Nanobody variants against a Streptomyces MarR-type protein

Target, an HTH marR-type domain-containing protein from Streptomyces: MEPETFPEELADALVGVQRLIRRRLRREMPDPRLRGAEAELLRLVVTRPGVGISDAAKDLGLAANSVSTLVNQLARAGYLVRETDPADRRAARLLPTPAAGARLREWRRRRADLVRRQVSRLDEADREALHAAIPALRKLADALHEEAEES

Starting nanobody: QVQLQESGGGLVQAGGSLRLSCTTSGFTSSKVILSWFRQAPGEEREFVGAIFLDDGSSYYADSVKGRFTISRDNAKNTFYLQMNSLKTEDTAVYYCAAVEWKEDKNDDFVAKGYWGQGTQVTVSS

Computed backbone of the complex, before any changes:
Amino acid sequence: MEPETFPEELADALVGVQRLIRRRLRREMPDPRLRGAEAELLRLVVTRPGVGISDAAKDLGLAANSVSTLVNQLARAGYLVRETDPADRRAARLLPTPAAGARLREWRRRRADLVRRQVSRLDEADREALHAAIPALRKLADALHEEAEES
Amino acid sequence: QVQLQESGGGLVQAGGSLRLSCTTSGFTSSKVILSWFRQAPGEEREFVGAIFLDDGSSYYADSVKGRFTISRDNAKNTFYLQMNSLKTEDTAVYYCAAVEWKEDKNDDFVAKGYWGQGTQVTVSS
Repeated sequence: MEPETFPEELADALVGVQRLIRRRLRREMPDPRLRGAEAELLRLVVTRPGVGISDAAKDLGLAANSVSTLVNQLARAGYLVRETDPADRRAARLLPTPAAGARLREWRRRRADLVRRQVSRLDEADREALHAAIPALRKLADALHEEAEES
Repeated sequence: QVQLQESGGGLVQAGGSLRLSCTTSGFTSSKVILSWFRQAPGEEREFVGAIFLDDGSSYYADSVKGRFTISRDNAKNTFYLQMNSLKTEDTAVYYCAAVEWKEDKNDDFVAKGYWGQGTQVTVSS
């Protein structure tokens, strides 16, 4: 076994799986406005109401004009509200609507259904290996979360 | 289960005041944004204002800033929209609304949205 191949392989696998899940959900969702980046922006706004476009762009790793376009699309769809920041008339503060919560729950449910369908097509050994990995993945997620809060 | 019930709508003359109430129950998280929306005939639903339960900060649409105020009574689980200096353009059905969320370590995020039934406000000249 080559040293240092496991962490790189894990990172590639996680990114690849997430990207393919999002691509499949985009094809299955009837409303294309809740594709991957739009869903992530909406999730950010629900968890951090009042976030500005600049801060949202930094958190999502997107250009500010791309976030502005997504904001316009989500606002027209009725999922968020854009309000001018009193301290800076050019900055927007982003607030969710009640429709946002329902839409994100539907996205989550469809994601779970997709993953369930694909896992059911794996052989038993692979399903068990993935199941056994869940506690370690939770520990990794906890470590990443704690480091982000310290920033 | 979460319930939102508006009350206090009615007929009022331009320049007058009216206070809407929204009684809430059933939230399971402290992470809640409560908001008011309105819808005039033939128009899309419009944001009026919001208050965050977590830190009490509030936000208002430009069309109502300085005239409308959101407040809460924690003892009664009731939130208010105080509407002053009413104009005929404020005529609409007003809705109380909420988003409740929490982080779930098995999922990144869980959120639920709720709407009230609406209460009619009519401003006559």

The site spanned target helices bearing Val46, Thr47, Pro98 and several arginines, a loop at Pro49, and strands carrying Val81, Arg93 and Leu95. The nanobody met it with all three CDR loops and part of its framework. Numbering is sequential along each chain and follows no antibody scheme. All structures and effects on binding came from computer predictions, and none was measured.

Step 1. Binder Phe109 to Leu replaced a CDR3 ring that lay against target Arg43, Val46, Thr47 and Leu104. Given this substitution, the model expected greatly improved binding, and the variant became the current lead. Leucine kept those neighbours except Leu104. Binder Asp104 and Asp108 gained salt bridges to target Arg108 and Arg111, respectively, and binder Val110 met Arg108. The smaller side chain probably let the loop settle against the arginines.

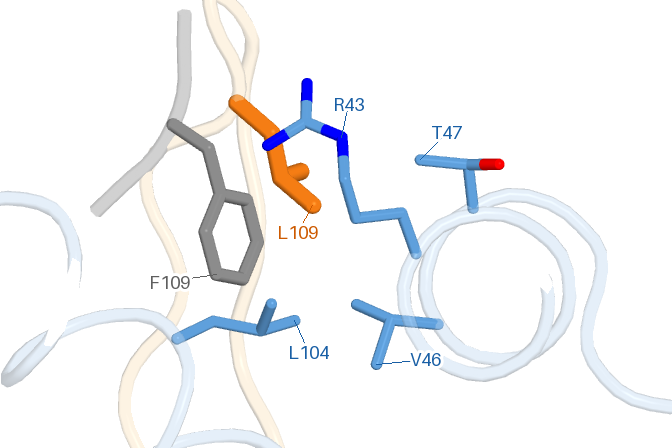
Binder Phe109 (gray) to Leu (orange), with target Arg43, Val46, Thr47 and Leu104 in blue. These views use one predicted model apiece and draw its polar contacts as dashes; only those that persist from model to model count as bonds in the text.

Step 2. Binder Asp108 to Thr changed a CDR3 residue that formed salt bridges with target Arg43, Arg108 and Arg111. The predicted hold on the target loosened sharply, and the lead stood. Threonine only grazed target Arg108, which also lost its contacts with binder Asp104 and Val110. This cluster of positive charges apparently needed a carboxylate, which a neutral hydroxyl could not replace.

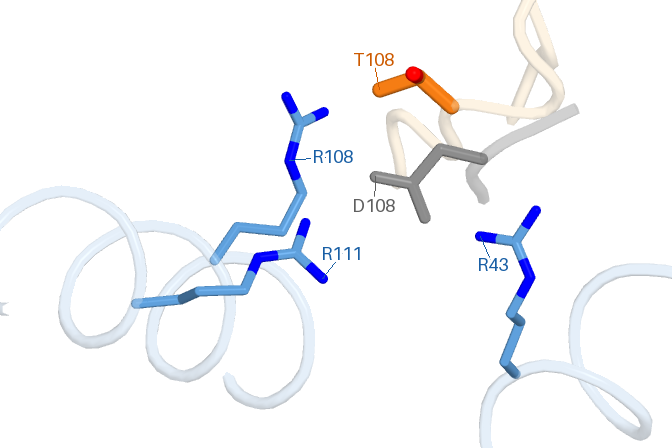
Binder Asp108 to Thr, with target Arg43, Arg108 and Arg111.

Step 3. Binder Asn106 to Tyr altered a CDR3 position that just brushed target Ala141. There was reason to expect stronger binding, and the substitution was carried forward. Tyrosine rested against target Arg138 and Ala141, suggesting that its ring covered helix surface largely beyond the reach of asparagine.

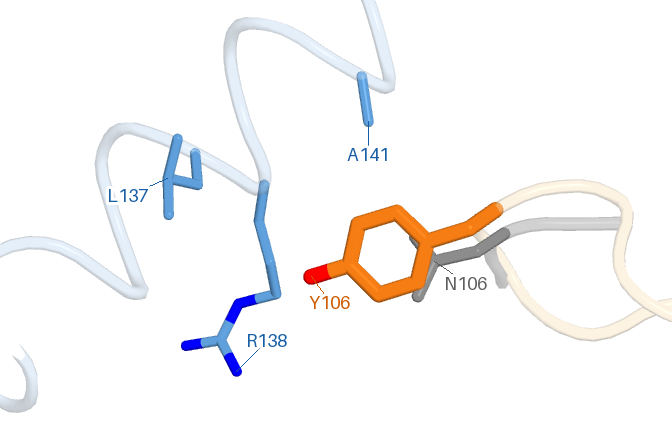
Binder Asn106 to Tyr, beside target Leu137, Arg138 and Ala141.

Step 4. Binder Trp101 to Tyr replaced a CDR3 residue that contacted target Val46 and Thr47 and hydrogen-bonded to the Val46 backbone. Afterwards, the modelled binder held on far more loosely than the current lead, and the variant was dropped. Tyrosine touched both residues but lacked the hydrogen bond, and binder Asp107 lost its bond to target His145. The indole NH of tryptophan probably offered a geometry that the tyrosine hydroxyl could not match.

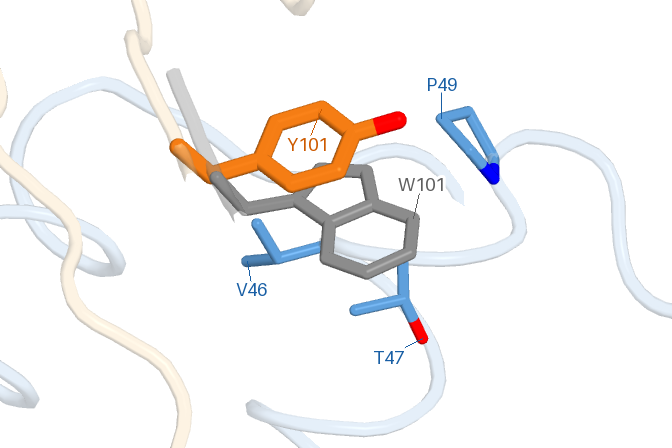
Binder Trp101 to Tyr, with target Val46, Thr47 and Pro49.

Step 5. Binder Val110 to Trp enlarged a CDR3 side chain lying against target Arg108. Predicted affinity fell, so valine stayed. Tryptophan still touched that arginine, but the salt bridge to it from binder Asp104 disappeared. Binder Lys105 and Tyr106 both left target Arg138, with the lysine moving to target Asp142 and His145. The extra bulk may have displaced the neighbouring stretch of loop.

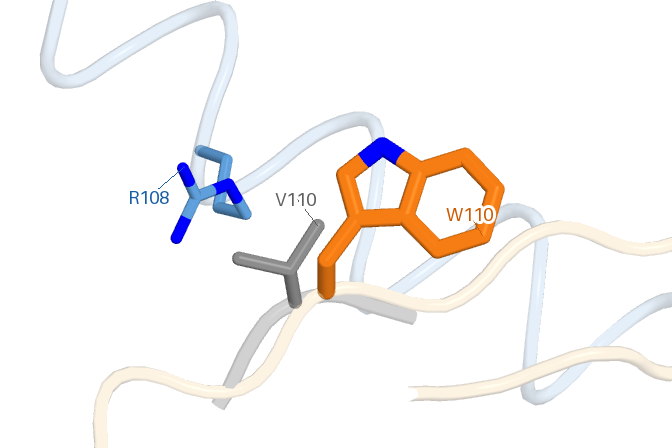
Binder Val110 to Trp, next to target Arg108.

Step 6. Binder Tyr106 to Ser exchanged the ring that met target Arg138 and Ala141 for a small polar group. The computed complex appeared less stable than the current lead, and tyrosine was kept. Serine made no lasting contact, and binder Lys105 also came away from target Arg138. As in step 3, this position seemed to reward a side chain large enough to reach the helix.

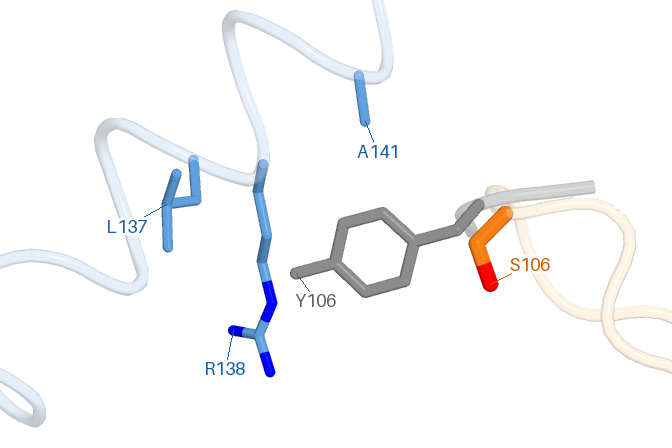
Binder Tyr106 to Ser, with target Leu137, Arg138 and Ala141.

Step 7. Binder Trp101 to Tyr was combined with Lys105 to Tyr. The tryptophan had engaged target Val46 and Thr47, while the lysine lay against the similarly charged target Arg138. Given both substitutions, the model expected greatly diminished binding, and neither was retained. Tyr101 touched target Val46 and Pro49 without the backbone hydrogen bond, and Tyr105 leaned on target His145. Step 4 suggested that losing the tryptophan was enough to account for the drop.

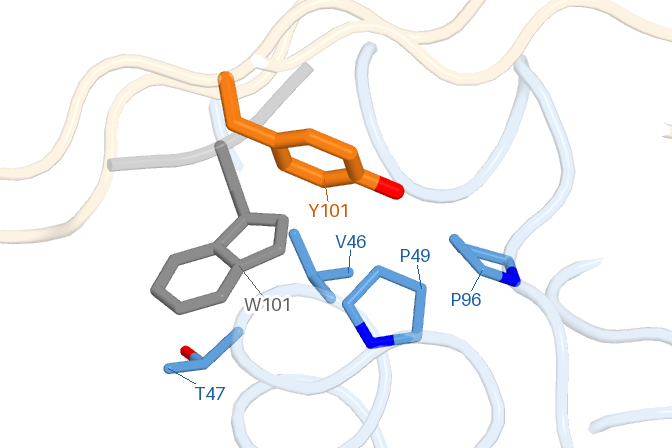
Binder Trp101 to Tyr, with target Val46, Thr47, Pro49 and Pro96.

Step 8. Binder Glu103 to Asp came with Leu109 to Phe. The glutamate had no consistent target contact, whereas the leucine touched target Arg43 and Thr47 and made a backbone hydrogen bond to target Arg108. With the pair, the modelled grip loosened, and the lead was unchanged. Asp103 remained unengaged, Phe109 lay among target Leu104, Trp107, Arg108 and Arg111, and binder Trp101 lost its hold on target Val46. The ring was the likelier cause in light of step 1, though Asp103 was never tested alone.

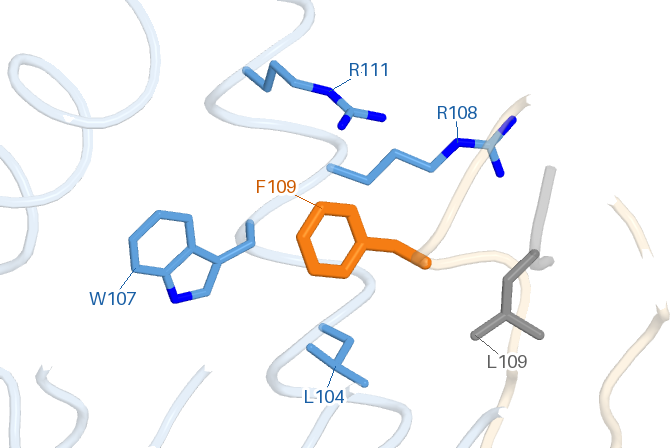
Binder Leu109 to Phe, with the earlier binder overlaid on the new pose beside target Leu104, Trp107, Arg108 and Arg111.

Step 9. Binder Tyr59 to Phe took the hydroxyl off a CDR2 ring that contacted target Gly50, Arg93 and Leu95. Binding was expected to be neither appreciably stronger nor weaker, and tyrosine stayed. Phenylalanine kept those contacts and added target Pro49, implying that the hydroxyl contributed little.

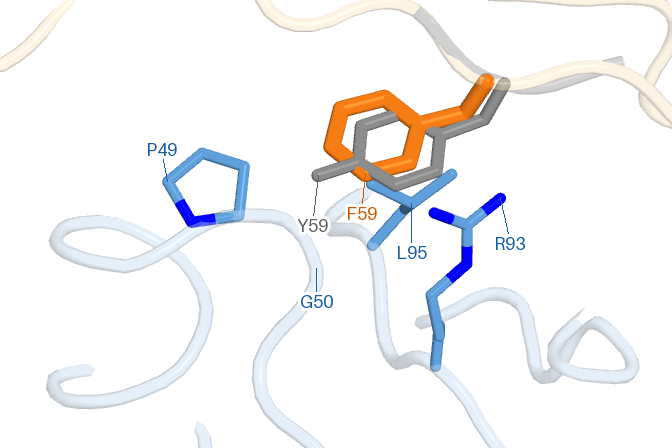
Binder Tyr59 to Phe, among target Pro49, Gly50, Arg93 and Leu95.

Step 10. Binder Leu109 to Tyr changed the residue that sat against target Arg43 and Thr47 and bonded through its backbone to target Arg108. The binder was then predicted to hold on more loosely than the current lead, so leucine remained. Tyrosine contacted target Arg43, Leu104 and Trp107, while binder Trp101 again lost its hydrogen bond and contact with target Val46. An aromatic ring here seemed to seat the rest of CDR3 less well.

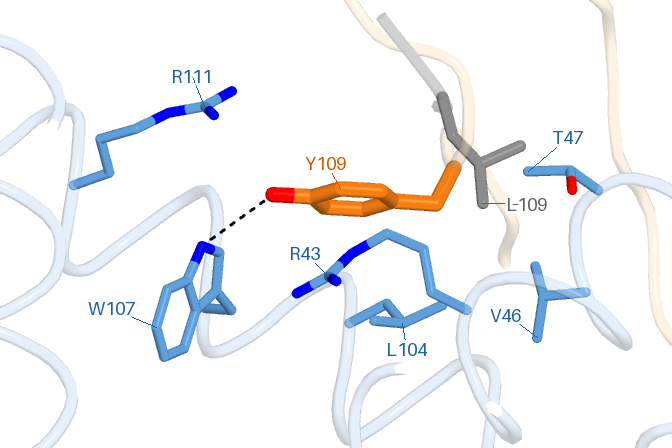
Binder Leu109 to Tyr, with target Arg43, Val46, Thr47, Leu104, Trp107 and Arg111.

Step 11. Binder Ala97 to Ile enlarged a residue at the base of CDR3 that touched target Pro98. Computed affinity fell steeply, and the substitution was rejected. The model could not place this variant reliably, so no new contacts could be read. Possibly the space against the proline admitted a methyl group but not a branched chain.

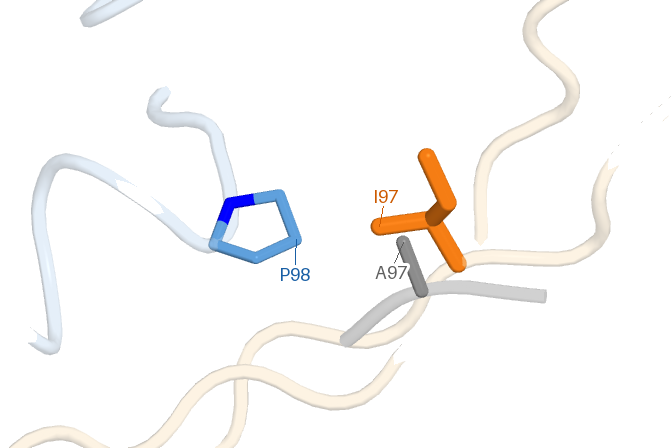
Binder Ala97 to Ile, beside target Pro98.

Step 12. Binder Ile33 to Leu, in CDR1, was paired with Lys112 to Ser, in CDR3. The isoleucine had touched target Pro96, and the lysine had lain against target Arg105. Carrying both, the modelled complex appeared more stable, and this variant became the current lead. Leucine reached target Pro49 and Leu95 as well as Pro96, while serine only skimmed target Gly101, Ala102 and Arg105. Broader nonpolar contact, relief of repulsion between positive charges, or both could have been responsible.

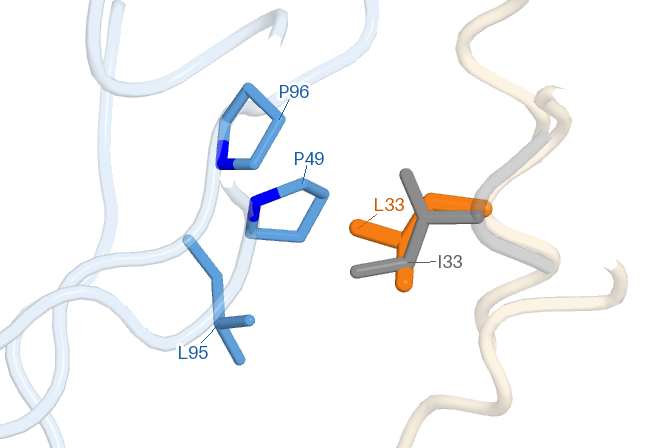
Binder Ile33 to Leu, with target Pro49, Leu95 and Pro96.

Step 13. Binder Lys105 to Tyr, now on its own, replaced the positive side chain beside target Arg138. The model expected essentially unaltered binding, and lysine was retained. Tyrosine lay along that arginine and hydrogen-bonded to target Asp142. These favorable-looking contacts did not explain the lack of a gain.

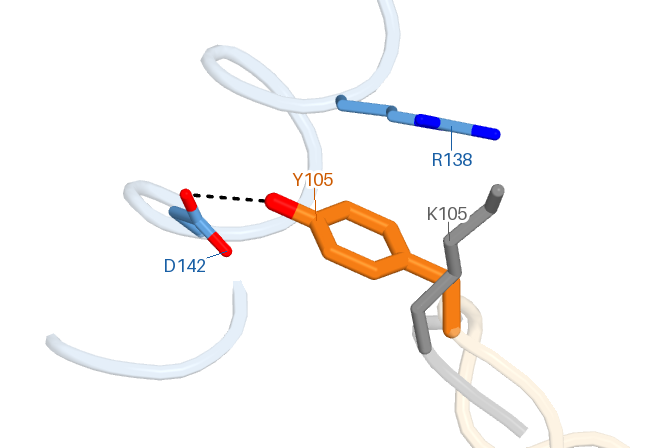
Binder Lys105 to Tyr, near target Arg138 and Asp142.

Step 14. Binder Tyr59 to Glu replaced a residue that touched target Gly50, Arg93 and Leu95 and, in this lead, hydrogen-bonded to the backbone of target Pro49. The predicted hold was about the same, and the lead stood. Glutamate kept contact with target Leu95 and Arg93 and formed a salt bridge with the latter, which may have offset the loss of the ring.

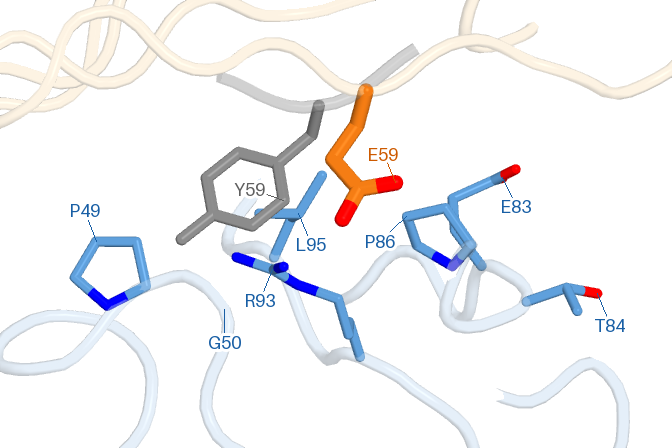
Binder Tyr59 to Glu, with target residues including Pro49, Gly50, Arg93 and Leu95.

Step 15. Binder Ala111 to Gln and Tyr114 to Trp were made together in CDR3. The alanine had rested against target Leu104, and the tyrosine had lightly contacted target Pro98 and Arg105. There was reason to expect weaker binding, and both were discarded. The binder shifted on the target: Gln111 met target Val46, Pro96 and Gly101, Trp114 grazed target Pro98, and binder Leu33 left target Pro49 and Pro96. Added bulk may have forced the move, but neither substitution could be singled out.

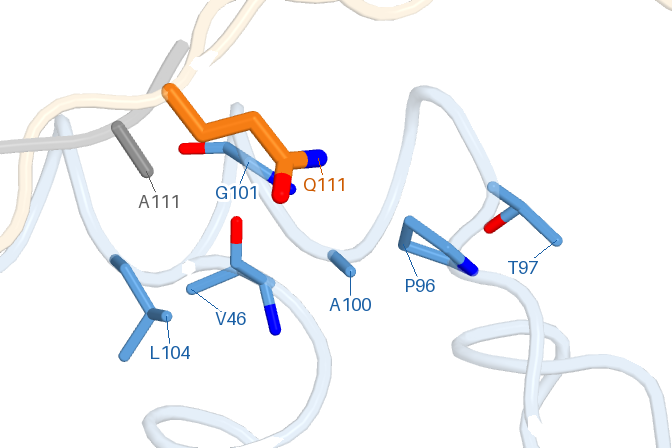
Binder Ala111 to Gln, with target residues including Val46, Pro96, Gly101 and Leu104.

The best design was the lead from step 12, carrying Ile33 to Leu, Asn106 to Tyr, Phe109 to Leu and Lys112 to Ser. It was predicted to bind far better than the starting nanobody, with a confidently modelled interface.

Final nanobody: QVQLQESGGGLVQAGGSLRLSCTTSGFTSSKVLLSWFRQAPGEEREFVGAIFLDDGSSYYADSVKGRFTISRDNAKNTFYLQMNSLKTEDTAVYYCAAVEWKEDKYDDLVASGYWGQGTQVTVSS

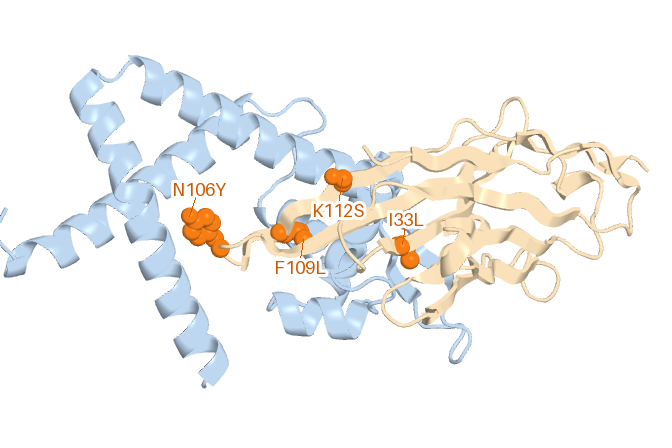
The whole final complex, with the target in pale blue, the binder in pale orange and side chains that differ from the start as orange spheres.

Overall, the predictions favored a binder whose CDR3 matched the target's arginines with acidic residues, notably Asp108 among target Arg43, Arg108 and Arg111. They preferred tryptophan at binder position 101, bonded to the backbone of target Val46, leucine at 109, and tyrosine over a small polar residue at 106. Binder Leu33 and Ser112 were favored as a pair. Framework Phe37, Phe47 and Trp115 covered nonpolar target surface around Val81, Leu95 and Pro98, but were never varied. Binder position 59 tolerated phenylalanine or glutamate, and 105 tolerated tyrosine. The predictions argued against neutralizing binder Asp108, exchanging Trp101 for tyrosine, placing an aromatic ring at 109, or adding bulk at Ala97, at Val110, or at Ala111 and Tyr114 together.